Designing a minibinder against a Lentisphaerae hydrolase

How can a small helical protein hold a surface that mixes nonpolar side chains, charged groups and exposed backbone? Burying the first is rewarding, but covering the others costs them their water unless the binder supplies a partner. That is the problem posed by this patch of helices and loops on a hydrolase from Lentisphaerae bacterium ADurb.Bin242.

The target sequence, possibly one domain of the protein: MIIAVDFDNTIARTTFPEIHDEIAGAVAALSRFQNAGHTVILWTCREGKCLDEAILWLAGRGFTPDCVNCNSEKQIAEWGTDPRKIGADVYIDDRNALCEINWKRIEEFVNRKAVVSNE

The starting binder, 83 residues long: SAARRRSRERIARRLALVLAVVERRADSREAVLRQGQFHVRQVLEGSRPSREDRIVILQALRGRVSPLSRRVARAVLREVRAQ

Structure prediction before any mutation:
Amino acid sequence: MIIAVDFDNTIARTTFPEIHDEIAGAVAALSRFQNAGHTVILWTCREGKCLDEAILWLAGRGFTPDCVNCNSEKQIAEWGTDPRKIGADVYIDDRNALCEINWKRIEEFVNRKAVVSNE
Amino acid sequence: SAARRRSRERIARRLALVLAVVERRADSREAVLRQGQFHVRQVLEGSRPSREDRIVILQALRGRVSPLSRRVARAVLREVRAQ
């Protein structure tokens, strides 16, 4: 599957542009998604130096996204186009309607969805 | 295999991303070397590519990163002995 994830107040508690603590379990869950063969896209409003800082912050915690603010190469090839919207099977963002960020529950959801998608 | 090829390409893309950021952010050649080595180790800690995969990964970095960044990646990739 393809998973699009925001950074600010989704992976890390932030007061933009300042990065504070990791939201419990975020990096470990994202790493397990990659190890299970999922593509993880970092989809954030951060740009320039602020984006660079977030990427290095993640890398220092052992996580590097597959794509940053772009569609995966596989998906572009399948569509024959690269739309502005990031295409994903799952969108993880603290501003999603009815959303409460809980990485244990998020991982359970992703794992269930992956099984159904394989059926 | 196609799966092994995709895995090596993923590692190369991650190294290129991190090293480009380090070069943009670092204030000196020494900072690029130190911070670059640290972040390359972090990328590789979960992957632990084979000796053959390391050669392919280094070749994939050519043209994607500066010569300094490629030297940083080479230094870290050579630290781990054949398994």
């Amino acid at each position: 599957m393809i998973i699009a994830v925001d950074f600010d107040n989704t992976i890390a508690r932030t007061t933009f542009p300042e990065i504070h603590d990791e939201i419990a379990g975020a990096v470990a869950a994202l790493s397990r998604f990659q190890n299970a063969g999922h593509t993880v896209i970092l989809w954030t409003c951060r740009e320039g130096k602020c984006l660079d800082e977030a990427i290095l912050w993640l890398a220092g915690r052992g996580f590097t996204p597959d794509c940053v603010n772009c569609n995966s190469e596989k998906q572009i090839a399948e569509w024959g186009t690269d739309p502005r919207k990031i295409g994903a099977d799952v969108y993880i963002d603290d501003r999603n309607a009815l959303c409460e960020i809980n990485w244990k529950r998020i991982e359970e959801f992703v794992n269930r969805k992956a099984v159904v998608s394989n059926e | 295999s196609a799966a092994r090829r995709r895995s090596r390409e993923r590692i190369a893309r991650r190294l290129a991303l991190v090293l480009a950021v380090v070069e943009r952010r670092a204030d000196s050649r020494e900072a690029v070397l130190r911070q670059g080595q640290f972040h390359v180790r972090q990328v590789l800690e979960g992957s632990r590519p084979s000796r053959e995969d390391r050669i392919v990964i280094l070749q994939a970095l050519r043209g994607r990163v500066s010569p300094l960044s490629r030297r940083v990646a080479r230094a870290v990739l050579r630290e781990v002995r054949a398994q």

All structures and changes in binding described here are computed predictions, not measurements. Every substitution is in the binder, and each variant is compared with the template, the best design up to that point.

1. What is the predicted effect of R13->M on binding? Neutral. R13, on the binder's first helix, forms a salt bridge with target E73, whereas methionine only grazes target D66. Neighbouring contacts shift too: binder R10 loses its salt bridge with D66, and binder R14 its hydrogen bond to target Q34. The bridge to E73 appears dispensable, and the template stays.

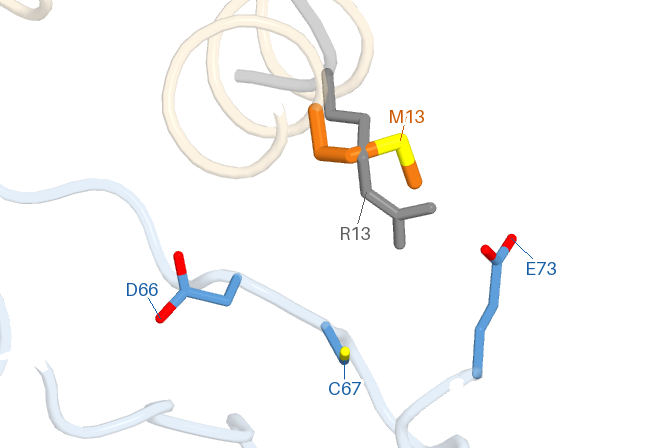
R13->M near target D66, C67 and E73, with the old side chain in gray, the new one in orange and target residues in blue. Each close-up shows one of several predicted models, with close polar atoms joined by dashes; some don't hold up in repeat predictions, and the text doesn't count them.

2. Is predicted binding preserved in the L17->Q variant? No, it is reduced. L17, also on the first helix, rests against target I55, P65 and V68. With glutamine the complex cannot be modelled with confidence, so there are no new contacts to read. Its amide probably gives up the nonpolar fit without gaining a good polar partner. Leucine is kept.

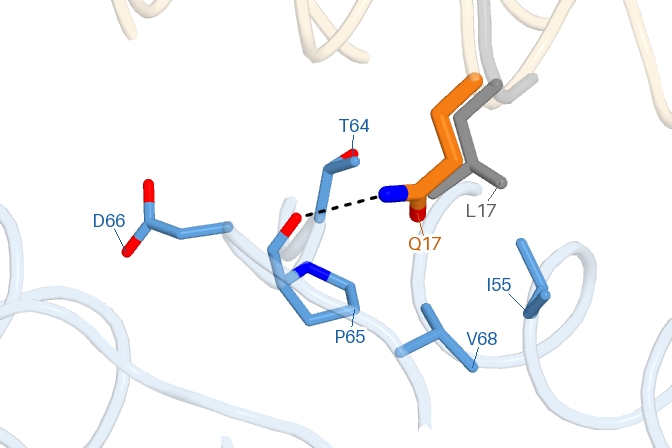
L17->Q beside target I55, T64, P65, D66 and V68.

3. What verdict would you give V21->Y? Unfavourable; predicted binding goes down. V21 sits a helical turn beyond L17, against target D52, I55 and L56. The tyrosine variant has no reliable placement on the target. A plausible reading is that the ring needs more room than this spot offers, and valine stays.

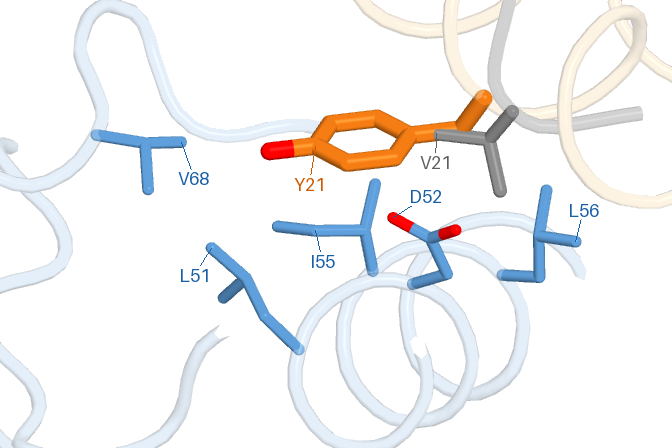
V21->Y among target L51, D52, I55, L56 and V68.

4. Would you classify R24->Q as affinity-enhancing, affinity-reducing or neutral? Affinity-reducing, by prediction. R24, further along the first helix, makes a salt bridge with target D52. Glutamine is shorter and uncharged, and the modelled complex becomes uncertain. This charge pair seems to matter more than the one at position 13, so arginine remains.

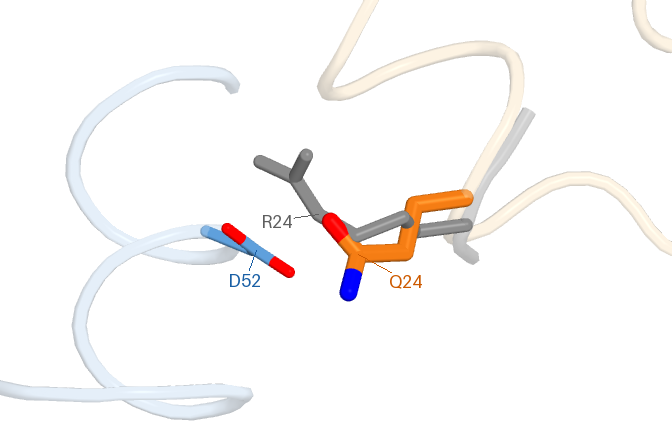
R24->Q opposite target D52.

5. What effect is V21->W expected to have on binding? Strongly negative. Valine's fit against target D52, I55 and L56 again gives way to a complex with no trustworthy arrangement. Tryptophan is larger than tyrosine and fares worse, which suggests that space is limiting and extra hydrophobic surface cannot compensate. The template is unchanged.

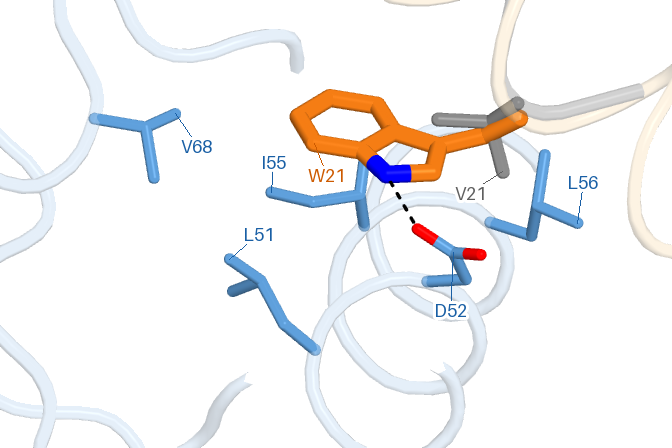
V21->W among target L51, D52, I55, L56 and V68.

6. Does R14->N/H39->V/Q42->R preserve predicted binding? Yes, essentially. N14 still touches target T64 but lacks arginine's hydrogen bond to Q34 and salt bridge with D66. On the binder's second helix, V39 only skims target L56, where histidine made firm contact. R42 lies against target A59 and hydrogen-bonds to the backbone of G60, residues that glutamine hardly reached. Gains and losses may cancel, and none of the substitutions is adopted here.

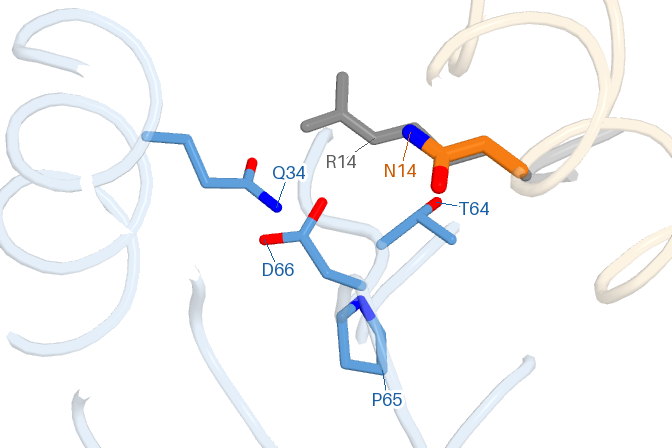
The R14->N substitution beside target Q34, T64, P65 and D66.

7. How would you judge F38->L for binding? Neutral; predicted binding is flat. Neither side chain at this second-helix position makes lasting contact with the target, so exchanging one nonpolar group for another should matter little. Binder R14 loses its hydrogen bond to target Q34 at no evident cost. Phenylalanine stays.

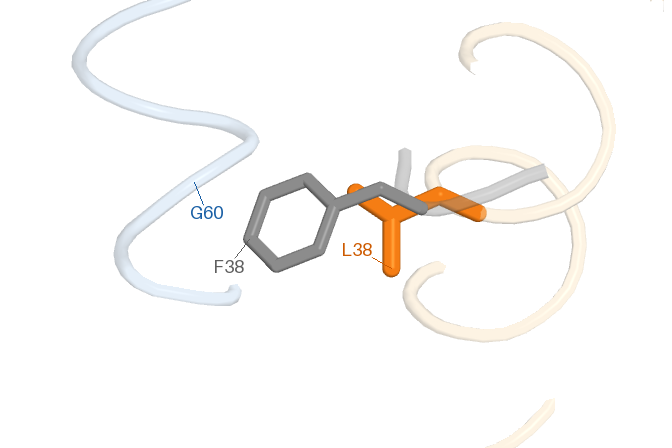
F38->L near target G60.

8. Does H39->F enhance predicted affinity, reduce it or leave it alone? It enhances it. Histidine contacts target L56, while phenylalanine spreads across L56, A59 and G60. Alanine and glycine leave a shallow surface that probably suits a flat, nonpolar ring. Elsewhere, binder V18 gains contact with target T64 and binder R25 with target K49, although binder R10 and R14 lose some polar interactions. This variant becomes the template.

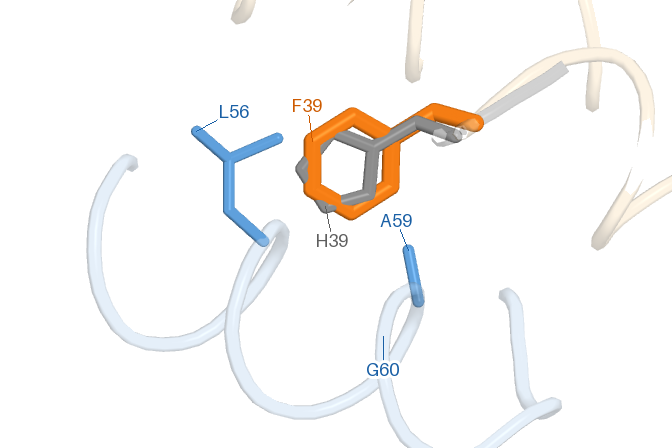
H39->F against target L56, A59 and G60.

9. What is the computed effect of L17->R on binding? Negative. Leucine in this template contacts target I55, T64, P65 and V68. Arginine keeps I55 and V68 and hydrogen-bonds to the backbone of P65 and D66. In this setting, the new bonds apparently do not repay the lost nonpolar contact and the cost of partly burying a charge. The template keeps leucine.

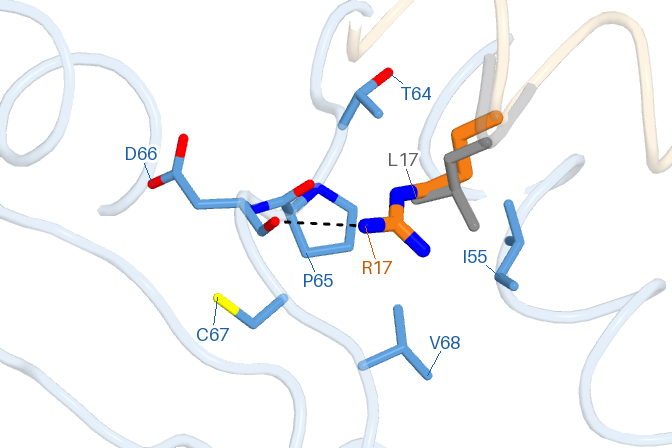
L17->R beside target I55, T64, P65, D66, C67 and V68.

10. Is binding expected to hold up in the S7->R variant? Yes, it is essentially preserved. Position 7 lies early in the first helix, and neither serine nor the much longer arginine engages the target. A positive charge without a partner seems to add nothing, and it is not carried forward.

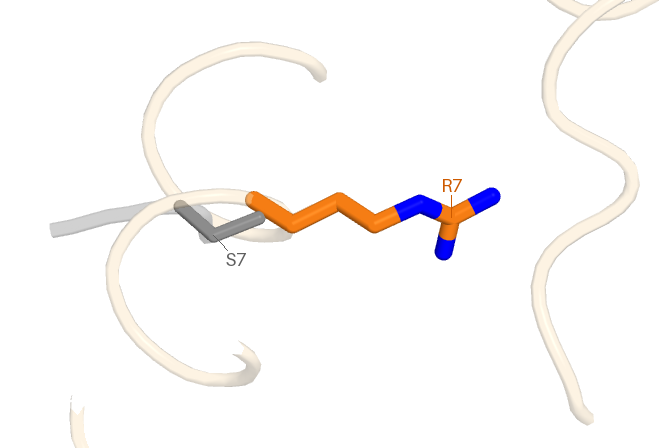
S7->R, with no target residue close enough to be drawn.

11. What is your verdict on V18->Q? Favourable; predicted binding goes up. V18, on the first helix, lies against target A59 and T64, whereas glutamine only brushes these and L56. Binder V43 gains contact with A59, and binder L17 loses target P65. The contacts do not readily explain the gain, though the helices may settle a little differently. Q18 enters the template.

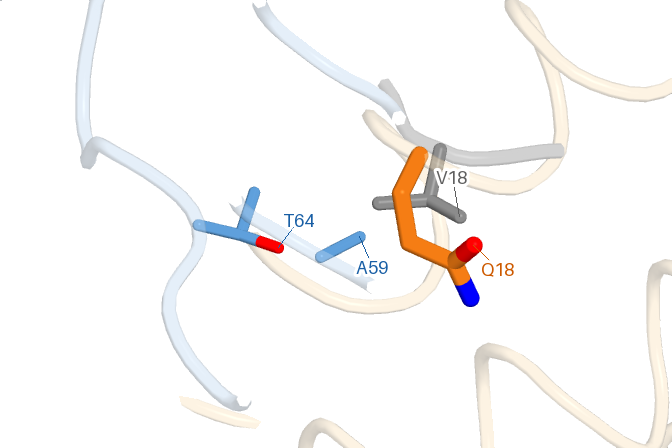
V18->Q beside target A59 and T64.

12. How would you classify L17->R/Q18->L/G46->H for affinity? It is predicted to be enhancing. R17 trades leucine's contacts with target I55, T64 and V68 for a hydrogen bond to the backbone of P65. L18 sits firmly against target A59, and H46, on the second helix, meets target G62, which glycine scarcely reached. Binder V43 also gains target T64. Since L17->R alone was unfavourable on an earlier template, its value may depend on its neighbours, but no single substitution can be credited. All three are carried forward.

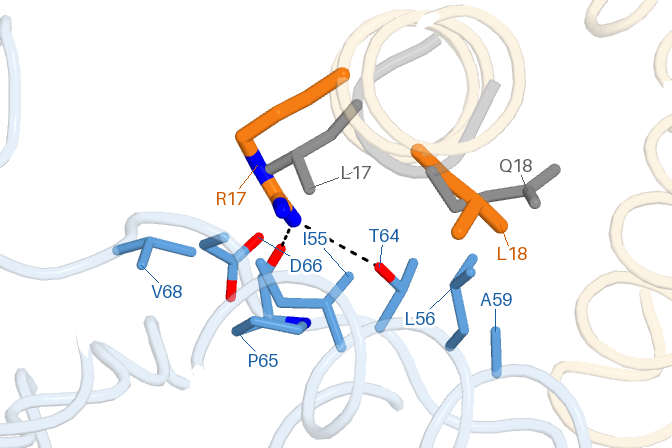
L17->R and Q18->L near target I55, L56, A59, T64, P65, D66 and V68.

13. What is the modelled effect of R14->N/Q42->R/H46->G on binding? Positive. N14 replaces arginine's salt bridge with target D66, and its contacts with Q34 and T64, by a hydrogen bond to D66. R42 bonds to the backbone of target G60, as glutamine does in this template, and G46 gives up histidine's close contact with target G62. The contacts alone offer no clear reason for the gain. Perhaps a shorter residue at 14 suits having R17 nearby, since R14->N and Q42->R brought no net benefit alongside H39->V in variant 6. This is the new template.

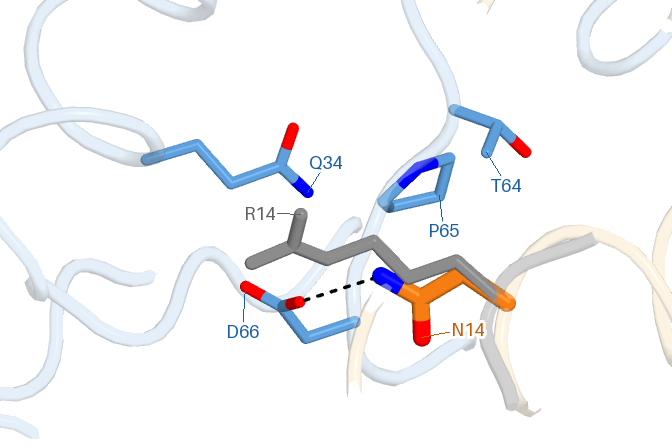
The R14->N substitution near target Q34, T64, P65 and D66.

14. Is predicted binding preserved with R17->S/R42->N/G46->Y? No, it is greatly reduced. R17 hydrogen-bonds to the backbone of target P65 and D66 and lies against V68, while serine loses touch with the target. N42 bonds to the backbone of target A59 as well as G60, and Y46 meets target S31 and G62. Emptying position 17 is a likely cause, though the other substitutions could contribute. The template stands.

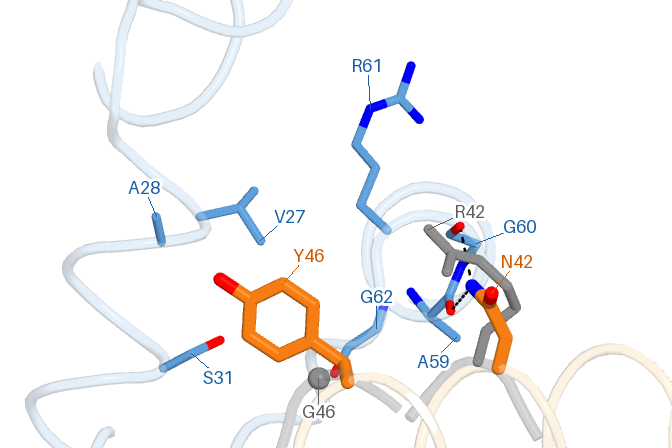
R42->N and G46->Y near target S31, A59, G60, R61 and G62.

15. What verdict does R10->V earn? Neutral; computed binding is flat. R10, on the first helix, forms a salt bridge with target D66 and a hydrogen bond to the backbone of target H38. Valine makes only glancing contact with D66. Exposed polar interactions compete with water, which may be why losing these costs so little. Arginine is retained.

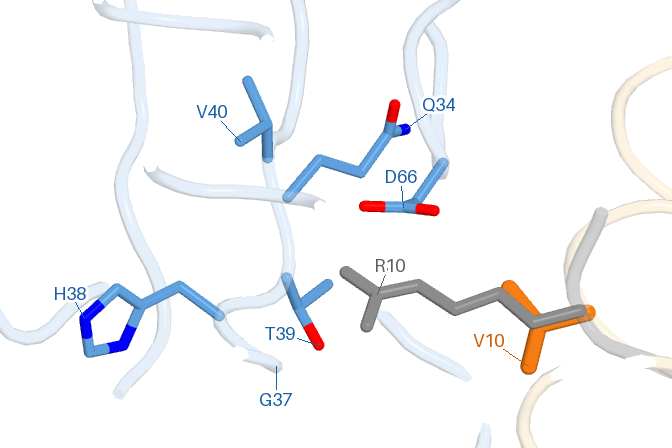
R10->V near target Q34, G37, H38 and D66.

16. Is V21->I/R25->T/V43->A affinity-enhancing, affinity-reducing or neutral? Strongly affinity-reducing, as modelled. I21 keeps valine's contacts with target D52, I55 and L56. T25 loses arginine's salt bridge with D52 and contact with target K49, and only skims L56. A43 withdraws from target A59 and hardly reaches T64, while binder N14 loses its bond to target D66. Shortening positions 25 and 43 probably strips away useful contact, but crowding by isoleucine cannot be excluded. None is kept.

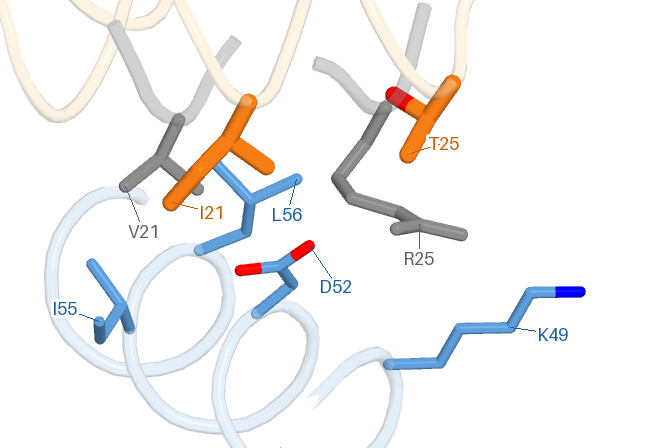
V21->I and R25->T beside target K49, D52, I55 and L56.

17. What does R34->E/F39->H/E45->A do to predicted binding? The effect is negative. Binder positions 34 and 45, on the second helix, make no persistent target contact before or after. H39 touches target L56 and A59 and hydrogen-bonds to the L56 backbone, but lacks phenylalanine's contact with G60. Variant 8 points to this reversal as the likely cause, although the charge changes may also count. The template is retained.

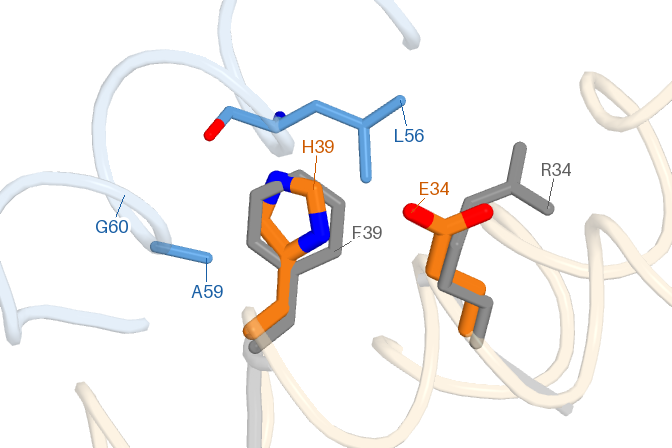
F39->H and R34->E, shown with target L56, A59 and G60.

18. Does F39->Y preserve predicted binding? Yes, essentially. Tyrosine covers target L56, A59 and G60 just as phenylalanine does. The shared six-membered ring seems to do the work, with the hydroxyl tolerated but unrewarded. Phenylalanine stays.

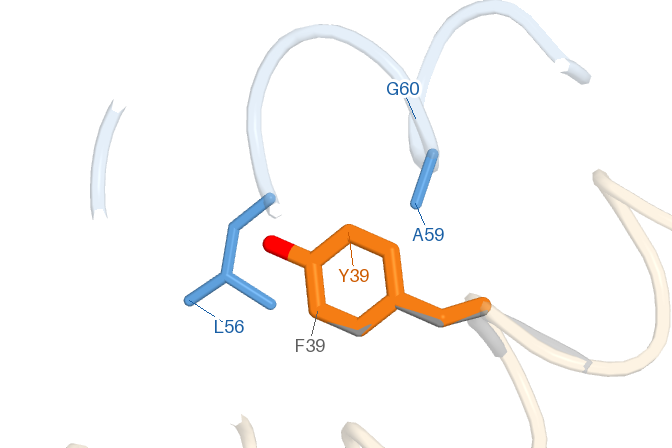
F39->Y against target L56, A59 and G60.

The best design overall is variant 13, which differs from the start by R14->N/L17->R/V18->L/H39->F/Q42->R. It is predicted to bind far better than the starting design, and its interface is modelled with confidence.

Its sequence: SAARRRSRERIARNLARLLAVVERRADSREAVLRQGQFFVRRVLEGSRPSREDRIVILQALRGRVSPLSRRVARAVLREVRAQ

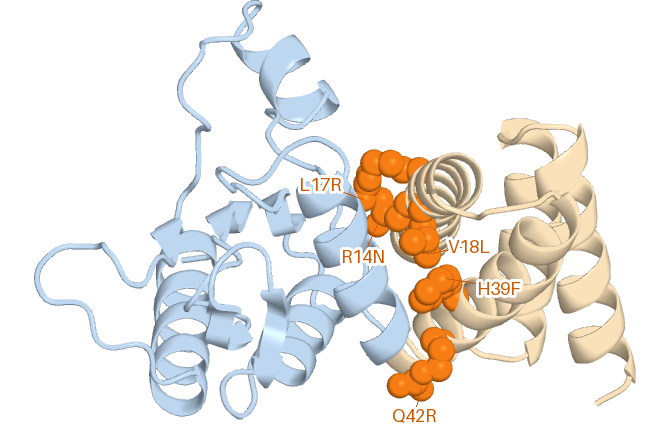
The whole final complex, with the target in pale blue, the binder in pale orange and side chains that differ from the start as orange spheres.

What, then, does this target want from a binder? The predictions favour a nonpolar centre: a compact valine at binder position 21 against target I55 and L56, and phenylalanine or tyrosine at 39 across target L56, A59 and G60. Binder L18 and V43 complete the cover of target A59 and T64, although the case for each comes from combined substitutions.

Around that centre, the predictions favour arginine at binder position 24, and probably 25, paired with target D52. They also favour a combination in which binder N14 bonds to target D66, R17 to the backbone of P65 and D66, and R42 to the backbone of G60. R17 is supported only in company, since on its own it fares worse than leucine. Binder positions 7, 10, 13 and 38 tolerate the changes tried.

The predictions argue against large aromatic rings at 21, removing the charge at 24, glutamine and probably serine at 17, histidine in place of phenylalanine at 39, and probably shortening 25 and 43 together.